The target is the ABM domain-containing protein from Geodermatophilus sabuli.

Target sequence: MIIVAGTLTVAPEDREAYLDGCRAVVEQARAAPGCLEFAIGPDLVEDGRITVLERWRGRAELEAFRGSGPDDAQTAVLLAADVTEYDVVRAHDGPPLALPPSIGSPAASALLGKGVRDLRDVAALTERELLSWHGVGPKAVTRLREALAEAGLTFAG

Starting nanobody, numbered sequentially along its chain: QVQLQESGGGLVQAGGSLRLSCAASEHIDGIFADGWFRQAPGKEREFVAAIVWGSGNTYYADSVKGRFTISRDNAKRTQYLQMSSLKPEDTAVYYCAAIGPFPLTRSGGGLNYWGQGTQVTVSS

Folding the sequences together gives this model.
Amino acid sequence: MIIVAGTLTVAPEDREAYLDGCRAVVEQARAAPGCLEFAIGPDLVEDGRITVLERWRGRAELEAFRGSGPDDAQTAVLLAADVTEYDVVRAHDGPPLALPPSIGSPAASALLGKGVRDLRDVAALTERELLSWHGVGPKAVTRLREALAEAGLTFAG
Amino acid sequence: QVQLQESGGGLVQAGGSLRLSCAASEHIDGIFADGWFRQAPGKEREFVAAIVWGSGNTYYADSVKGRFTISRDNAKRTQYLQMSSLKPEDTAVYYCAAIGPFPLTRSGGGLNYWGQGTQVTVSS
Repeated sequence: MIIVAGTLTVAPEDREAYLDGCRAVVEQARAAPGCLEFAIGPDLVEDGRITVLERWRGRAELEAFRGSGPDDAQTAVLLAADVTEYDVVRAHDGPPLALPPSIGSPAASALLGKGVRDLRDVAALTERELLSWHGVGPKAVTRLREALAEAGLTFAG
Repeated sequence: QVQLQESGGGLVQAGGSLRLSCAASEHIDGIFADGWFRQAPGKEREFVAAIVWGSGNTYYADSVKGRFTISRDNAKRTQYLQMSSLKPEDTAVYYCAAIGPFPLTRSGGGLNYWGQGTQVTVSS
């Protein structure tokens, strides 16, 4: 999943015309294969600021819709553009699946330092990867395996 | 198909004036502004002027400020570039454009439209 998010800035008096021009592309994007969300709107506080949020199933669908991106003509009338693509590494539905406290502080700190906070993050890792991390020993991995199983999950293959 | 048609180019002496016109064959959805660009031989295409739909705000390249004026007649779907105090360095092919907003993403047709170009030659 790809998220595209950020802001555009135009002169305040140009924003209405800019957003009106966006109607057609928003309609086309929402009808395009793999578009999960496509939203463009005025900022509540800053009159020339526009917010952008897109969600795409994959890069192939995004690139099929986007083509080569904006050209010189489009950028000539913007004051600023700060829009970034994010490759979603983790997306979890529903409540957190907490790490078991029984893995101990060294393992918990090692997992947190790698951005692993949820059993679904753990399920994306192999046992070999985890054992390679300083502070993660065989007992911690065994406890993680047990917790994964209770949640209906397993380590990556 | 939507077509943009430039007219009004030609040969003019330095210090002279020309008025370029650009008419759209039909209404175009997804447009934010009209503009003019130019390309001299062996150079990159460069921005000249733009006018925003609705607001009527105008934007100019520094090289043409005070000499060129862009305008639009909405009823005729026509934009104009009034060029005054022309210099030999203004010699180029001038292209009109209908400009869609960023971050719009399909190149080549859905969001930006280009004319065929009209030659402007300024003799010394």

All structures and binding effects here are computed predictions, not measurements.

Problem. Round 1 changes the binder's Phe102 to Trp and Leu104 to Pro, both in CDR3. Phe102 rests against target Leu8, Pro70, Leu78 and Ala81, while Leu104 touches target Val25 and hydrogen-bonds through its backbone to target Gln74. Is this variant predicted to bind less well than the starting design?

Solution. No, it is predicted to bind better and becomes the baseline. Trp102 leaves target Ala81 but adds Gly69, Gln74 and Val83, and Pro104 meets target Gly67. The larger ring may fill the site better and proline may stiffen the loop, but their effects cannot be separated here.

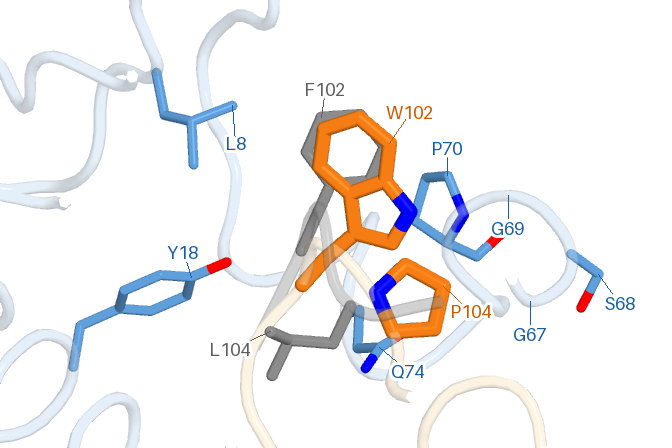
Phe102 to Trp and Leu104 to Pro near target Leu8, Gly67 and Pro70, with old side chains gray, new ones orange and target residues blue. Only one of the repeated predictions is pictured each time, with dashes for its possible hydrogen bonds; only those that persist from model to model count as bonds in the text.

Problem. Round 2 changes CDR1's Phe32 to Asn and Pro104 back to Leu. Phe32 touches target Tyr18 and Val77, and Pro104 target Gly67. On a budget that covers only predicted improvements, does this pair qualify?

Solution. It doesn't; predicted binding falls sharply, and the baseline stands. Asn32 loses target Val77, while Leu104 reaches target Val25, Phe38 and Ile40. A polar amide on a hydrophobic patch or a looser loop could be responsible.

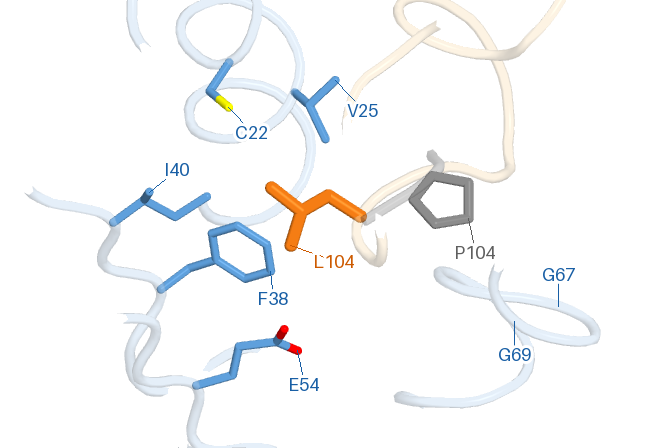
Pro104 to Leu near target Val25, Phe38 and Ile40.

Problem. CDR3's Thr105 leans on target Val25. Does Thr105 to Ser reduce predicted affinity?

Solution. No, it raises it, giving a new baseline. Ser105 only grazes target Val25 and Gly67, so the contacts do not explain the gain.

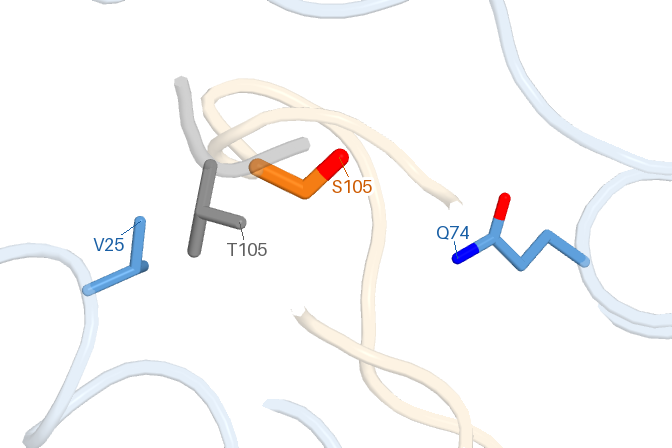
Thr105 to Ser near target Val25 and Gln74, with the old binder laid onto the new pose.

Problem. Trp102 lies against target Leu8, Gly69, Pro70 and Gln74. Is the Trp102 to Gly variant expected to bind less well than the baseline?

Solution. Yes, less well, so Trp102 stays. Only the backbone hydrogen bond to target Tyr18 survives at this position, and the binder shifts. The ring probably anchors the loop by burying nonpolar surface.

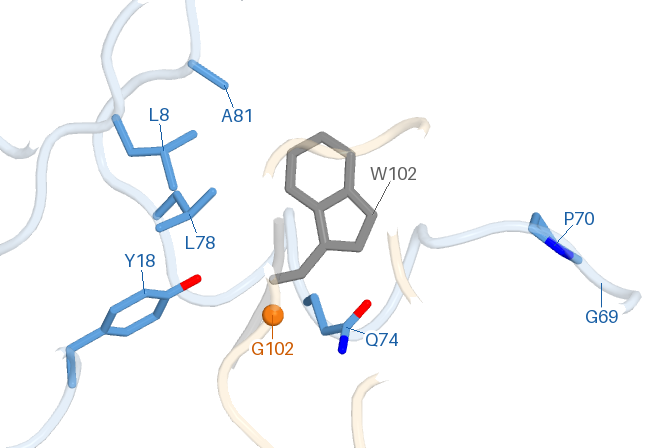
Trp102 to Gly near target Leu8, Tyr18 and Pro70.

Problem. CDR2's Asn57 hydrogen-bonds to target Asp14. Does Asn57 to Tyr qualify as a predicted improvement?

Solution. It doesn't; modelled binding drops steeply, and Asn57 stays. Tyr57 gives up Asp14 and touches target Ala11 instead. A short amide seems better placed to donate a hydrogen bond to that carboxylate.

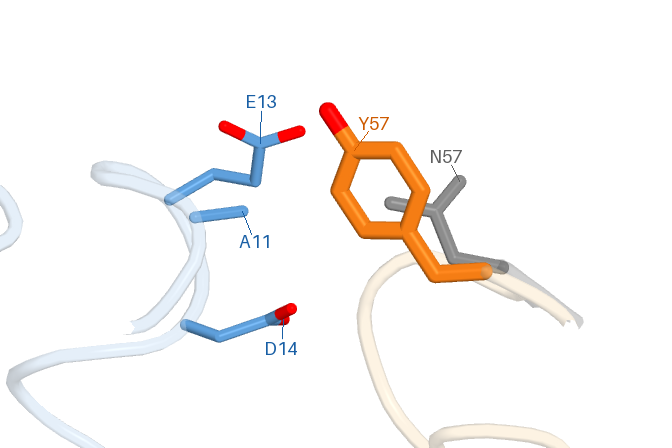
Asn57 to Tyr near target Ala11 and Asp14, with the old binder laid onto the new pose.

Problem. Round 6 combines Tyr59 to Pro in CDR2 with Pro101 to Ala and Ser107 to Ala in CDR3. Tyr59 hydrogen-bonds to target Asp14 and covers Ala76 and Val77. Pro101 touches target Tyr18, Gly21 and Cys22, and Ser107 target Gly67. Do these substitutions reduce predicted affinity?

Solution. Yes, greatly, and none is kept. Pro59 makes no lasting target contact, Ala101 keeps proline's partners, and Ala107 moves to target Arg66. Losing tyrosine's hydroxyl and ring is a plausible cause, though not an isolated one.

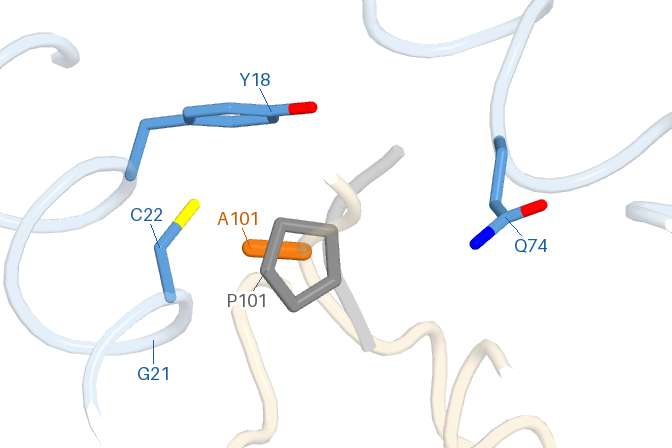
Pro101 to Ala near target Tyr18, Gly21 and Cys22.

Problem. Round 7 tries Tyr59 to Asn, Pro104 to Ser and Gly108 to Asn. Tyr59 spans target Asp14, Ala76 and Val77, Pro104 now touches target Val52, and CDR3's Gly108 has no stable partner. Is the variant predicted to bind less well?

Solution. Yes, so the baseline holds. The binder shifts, Asn59 trades tyrosine's contacts for a hydrogen bond to the backbone of target Ala76, Ser104 merely brushes target Arg66 and Pro70, and Asn108 stays unengaged. Lost packing at either 59 or 104 could account for this.

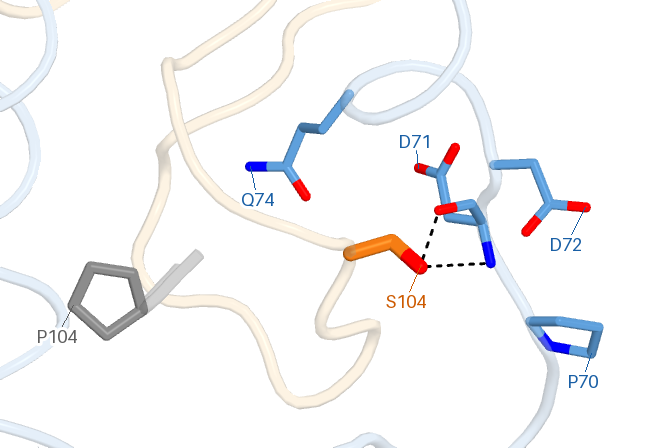
Pro104 to Ser near target Pro70 and Asp71, with the old binder laid onto the new pose.

Problem. In CDR3, Ile99 touches target Ala73, and Arg106 target Phe65. Do Ile99 to Val and Arg106 to Met together earn a place in the budget for predicted gains?

Solution. They don't; predicted binding goes down, and both are dropped. Val99 keeps target Ala73, while Met106 swaps Phe65 for target Val25. These small changes leave the cause unclear.

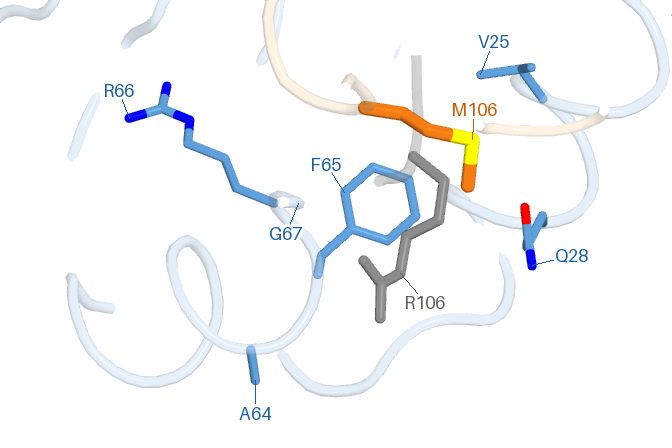
Arg106 to Met near target Val25 and Phe65.

Problem. The backbone of CDR3's Gly100 hydrogen-bonds to target Gln74. Does Gly100 to Asn lower computed affinity?

Solution. Yes, it lowers it, and the baseline is unchanged. Asn100 hardly reaches Gln74, and the lost hydrogen bond is a likely reason.

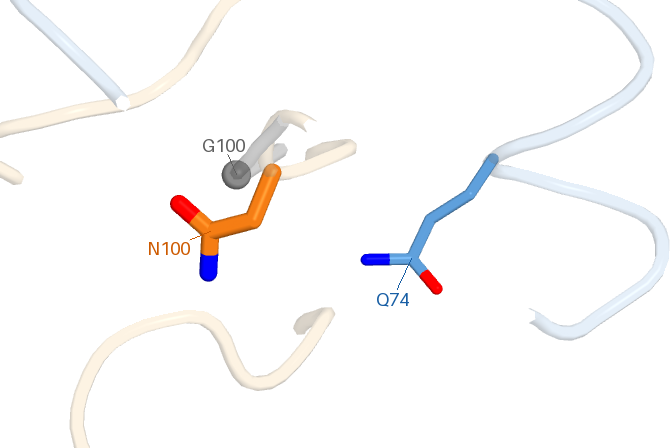
Gly100 to Asn beside target Gln74.

Problem. Pro104 sits against target Val52. Is the Pro104 to Gly variant expected to bind less well?

Solution. Yes, less well, so proline stays. Gly104 loses that contact and just skims target Arg66. Proline probably supplies both packing and rigidity, consistent with the rounds that put leucine or serine here.

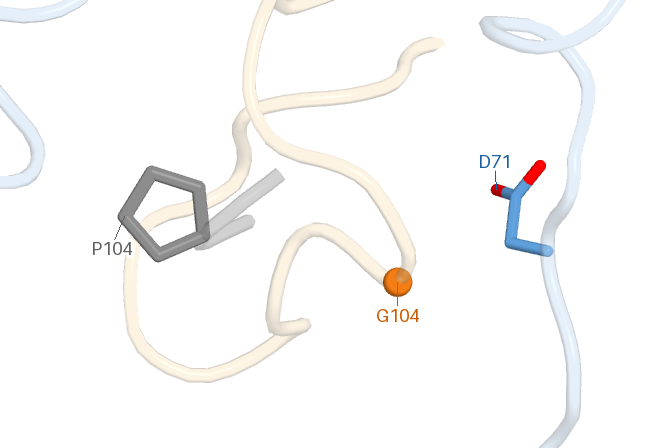
Pro104 to Gly near target Asp71, with the old binder laid onto the new pose.

Problem. CDR3's Pro103 makes only glancing contact with target Ile40. Does Pro103 to Val qualify as a predicted improvement?

Solution. It qualifies; predicted binding goes up, and this becomes the baseline. Val103 nestles against target Val25 and Ile40, and the binder's Arg106 also gains Val25. The branched side chain likely fills hydrophobic space that proline leaves open.

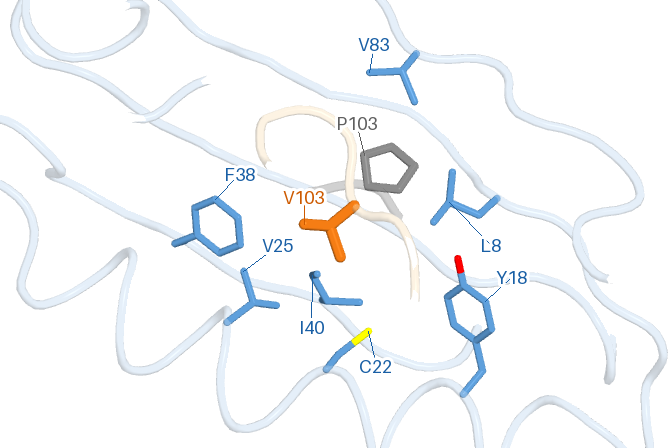
Pro103 to Val near target Val25, Phe38 and Ile40.

Problem. Phe32 covers target Ala17, Tyr18 and Val77. Does Phe32 to Leu reduce predicted affinity?

Solution. Yes, and Phe32 stays. Leu32 has the same partners, so contacts alone do not explain the drop. A broad aromatic ring may fit this patch more closely than leucine or asparagine.

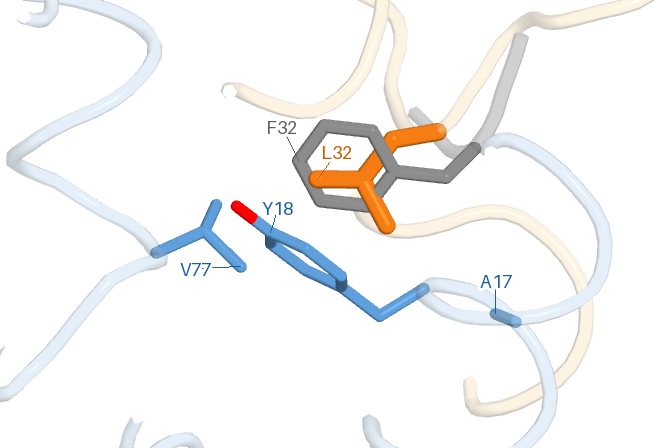
Phe32 to Leu near target Ala17, Tyr18 and Val77.

Problem. Ser107 rests on target Gly67. Is the Ser107 to Asn variant predicted to bind less well?

Solution. No, about as well, and the baseline keeps serine. Asn107 makes the same contact, suggesting that either small polar residue suits this spot.

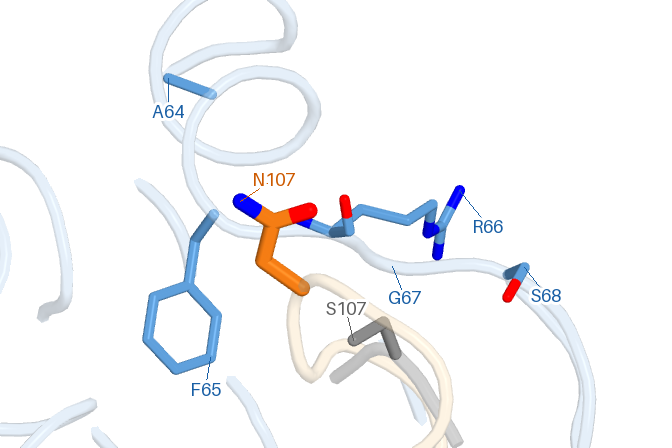
Ser107 to Asn near target Arg66 and Gly67.

Problem. Round 14 combines Ile31 to Ser in CDR1, Gly100 to Ile and Arg106 to Ser. Ile31 grazes target Gly21, Gly100 bonds through its backbone to target Gln74, and Arg106 lies on target Val25 and Phe65. Does the trio qualify as a predicted gain?

Solution. It does; modelled binding rises, and all three enter the baseline. Both serines touch the target only lightly, while Ile100, unlike Asn100, preserves the Gln74 bond. The binder's Gly109 adds a backbone hydrogen bond to Gln74, and Val103 gains target Phe38. The loop may settle better, but no single substitution can take the credit.

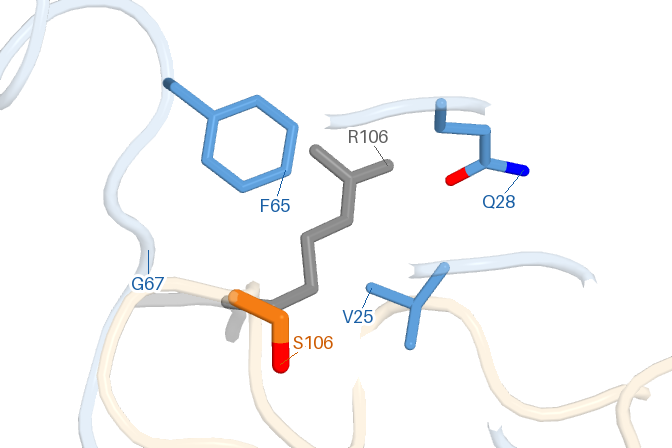
Arg106 to Ser near target Val25, Phe65 and Gly67.

Problem. Round 15 tries Gly30 to Tyr in CDR1, Val103 to Ile and Ser105 to Arg. Gly30 brushes target Gly21 and Ala24, Val103 touches target Val25, Phe38 and Ile40, and Ser105 now hydrogen-bonds to target Glu54 and Arg66. Do these substitutions reduce predicted affinity?

Solution. Yes, and none is kept. Tyr30 leans on target Ala24, and Ile103 adds target Cys22. Arg105 forms a salt bridge with target Glu85 but loses serine's bonds and approaches the positive target Arg66, while Pro104 loses target Val52. Repulsion or crowding may outweigh the new contacts.

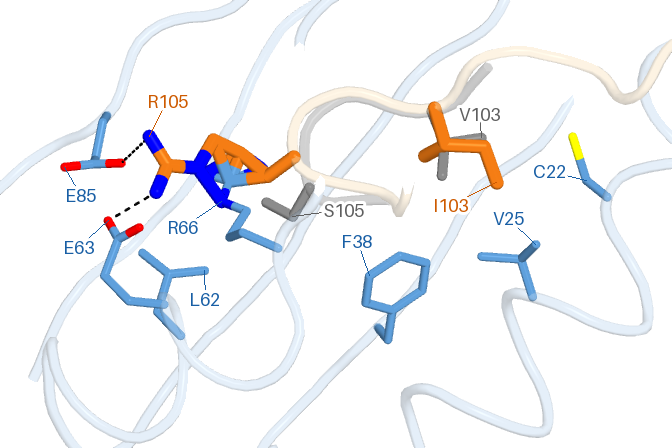
Ser105 to Arg and Val103 to Ile near target Val25, Phe38, Arg66 and Glu85.

The best design comes from round 14 and is predicted to bind far better than the start. It carries forward Ser31, Ile100, Trp102, Val103, Pro104, Ser105 and Ser106.

Final sequence: QVQLQESGGGLVQAGGSLRLSCAASEHIDGSFADGWFRQAPGKEREFVAAIVWGSGNTYYADSVKGRFTISRDNAKRTQYLQMSSLKPEDTAVYYCAAIIPWVPSSSGGGLNYWGQGTQVTVSS

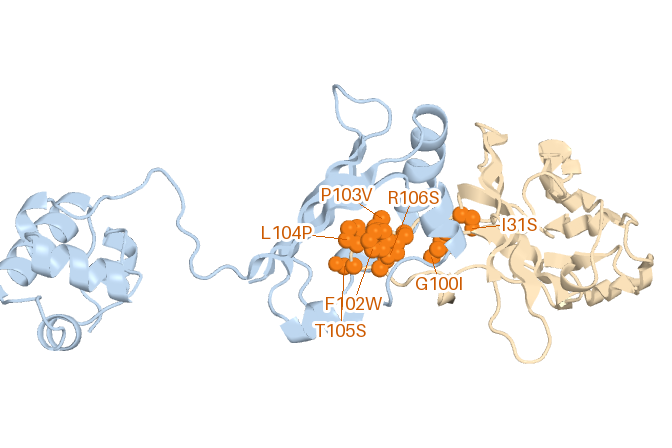
The whole final complex, with the target pale blue, the binder pale orange and side chains that differ from the start as orange spheres.

The predictions favor a hydrophobic CDR3 core: a large aromatic at 102 against target Leu8 and Pro70, valine at 103 against target Val25, Phe38 and Ile40, and proline at 104 against target Val52. Around it, they favor serine at 105 for target Glu54 and Arg66, and a residue at 100 that preserves the backbone bond to target Gln74. Outside CDR3, they favor keeping Phe32 on target Tyr18 and Val77, and the hydrogen-bond donors Asn57 and Tyr59 at target Asp14.

They disfavor glycine at 102 or 104, leucine at 32, tyrosine at 57 and asparagine at 100. More tentatively, since these come from combined substitutions, they argue against replacing Tyr59 or putting a positive charge at 105, beside target Arg66.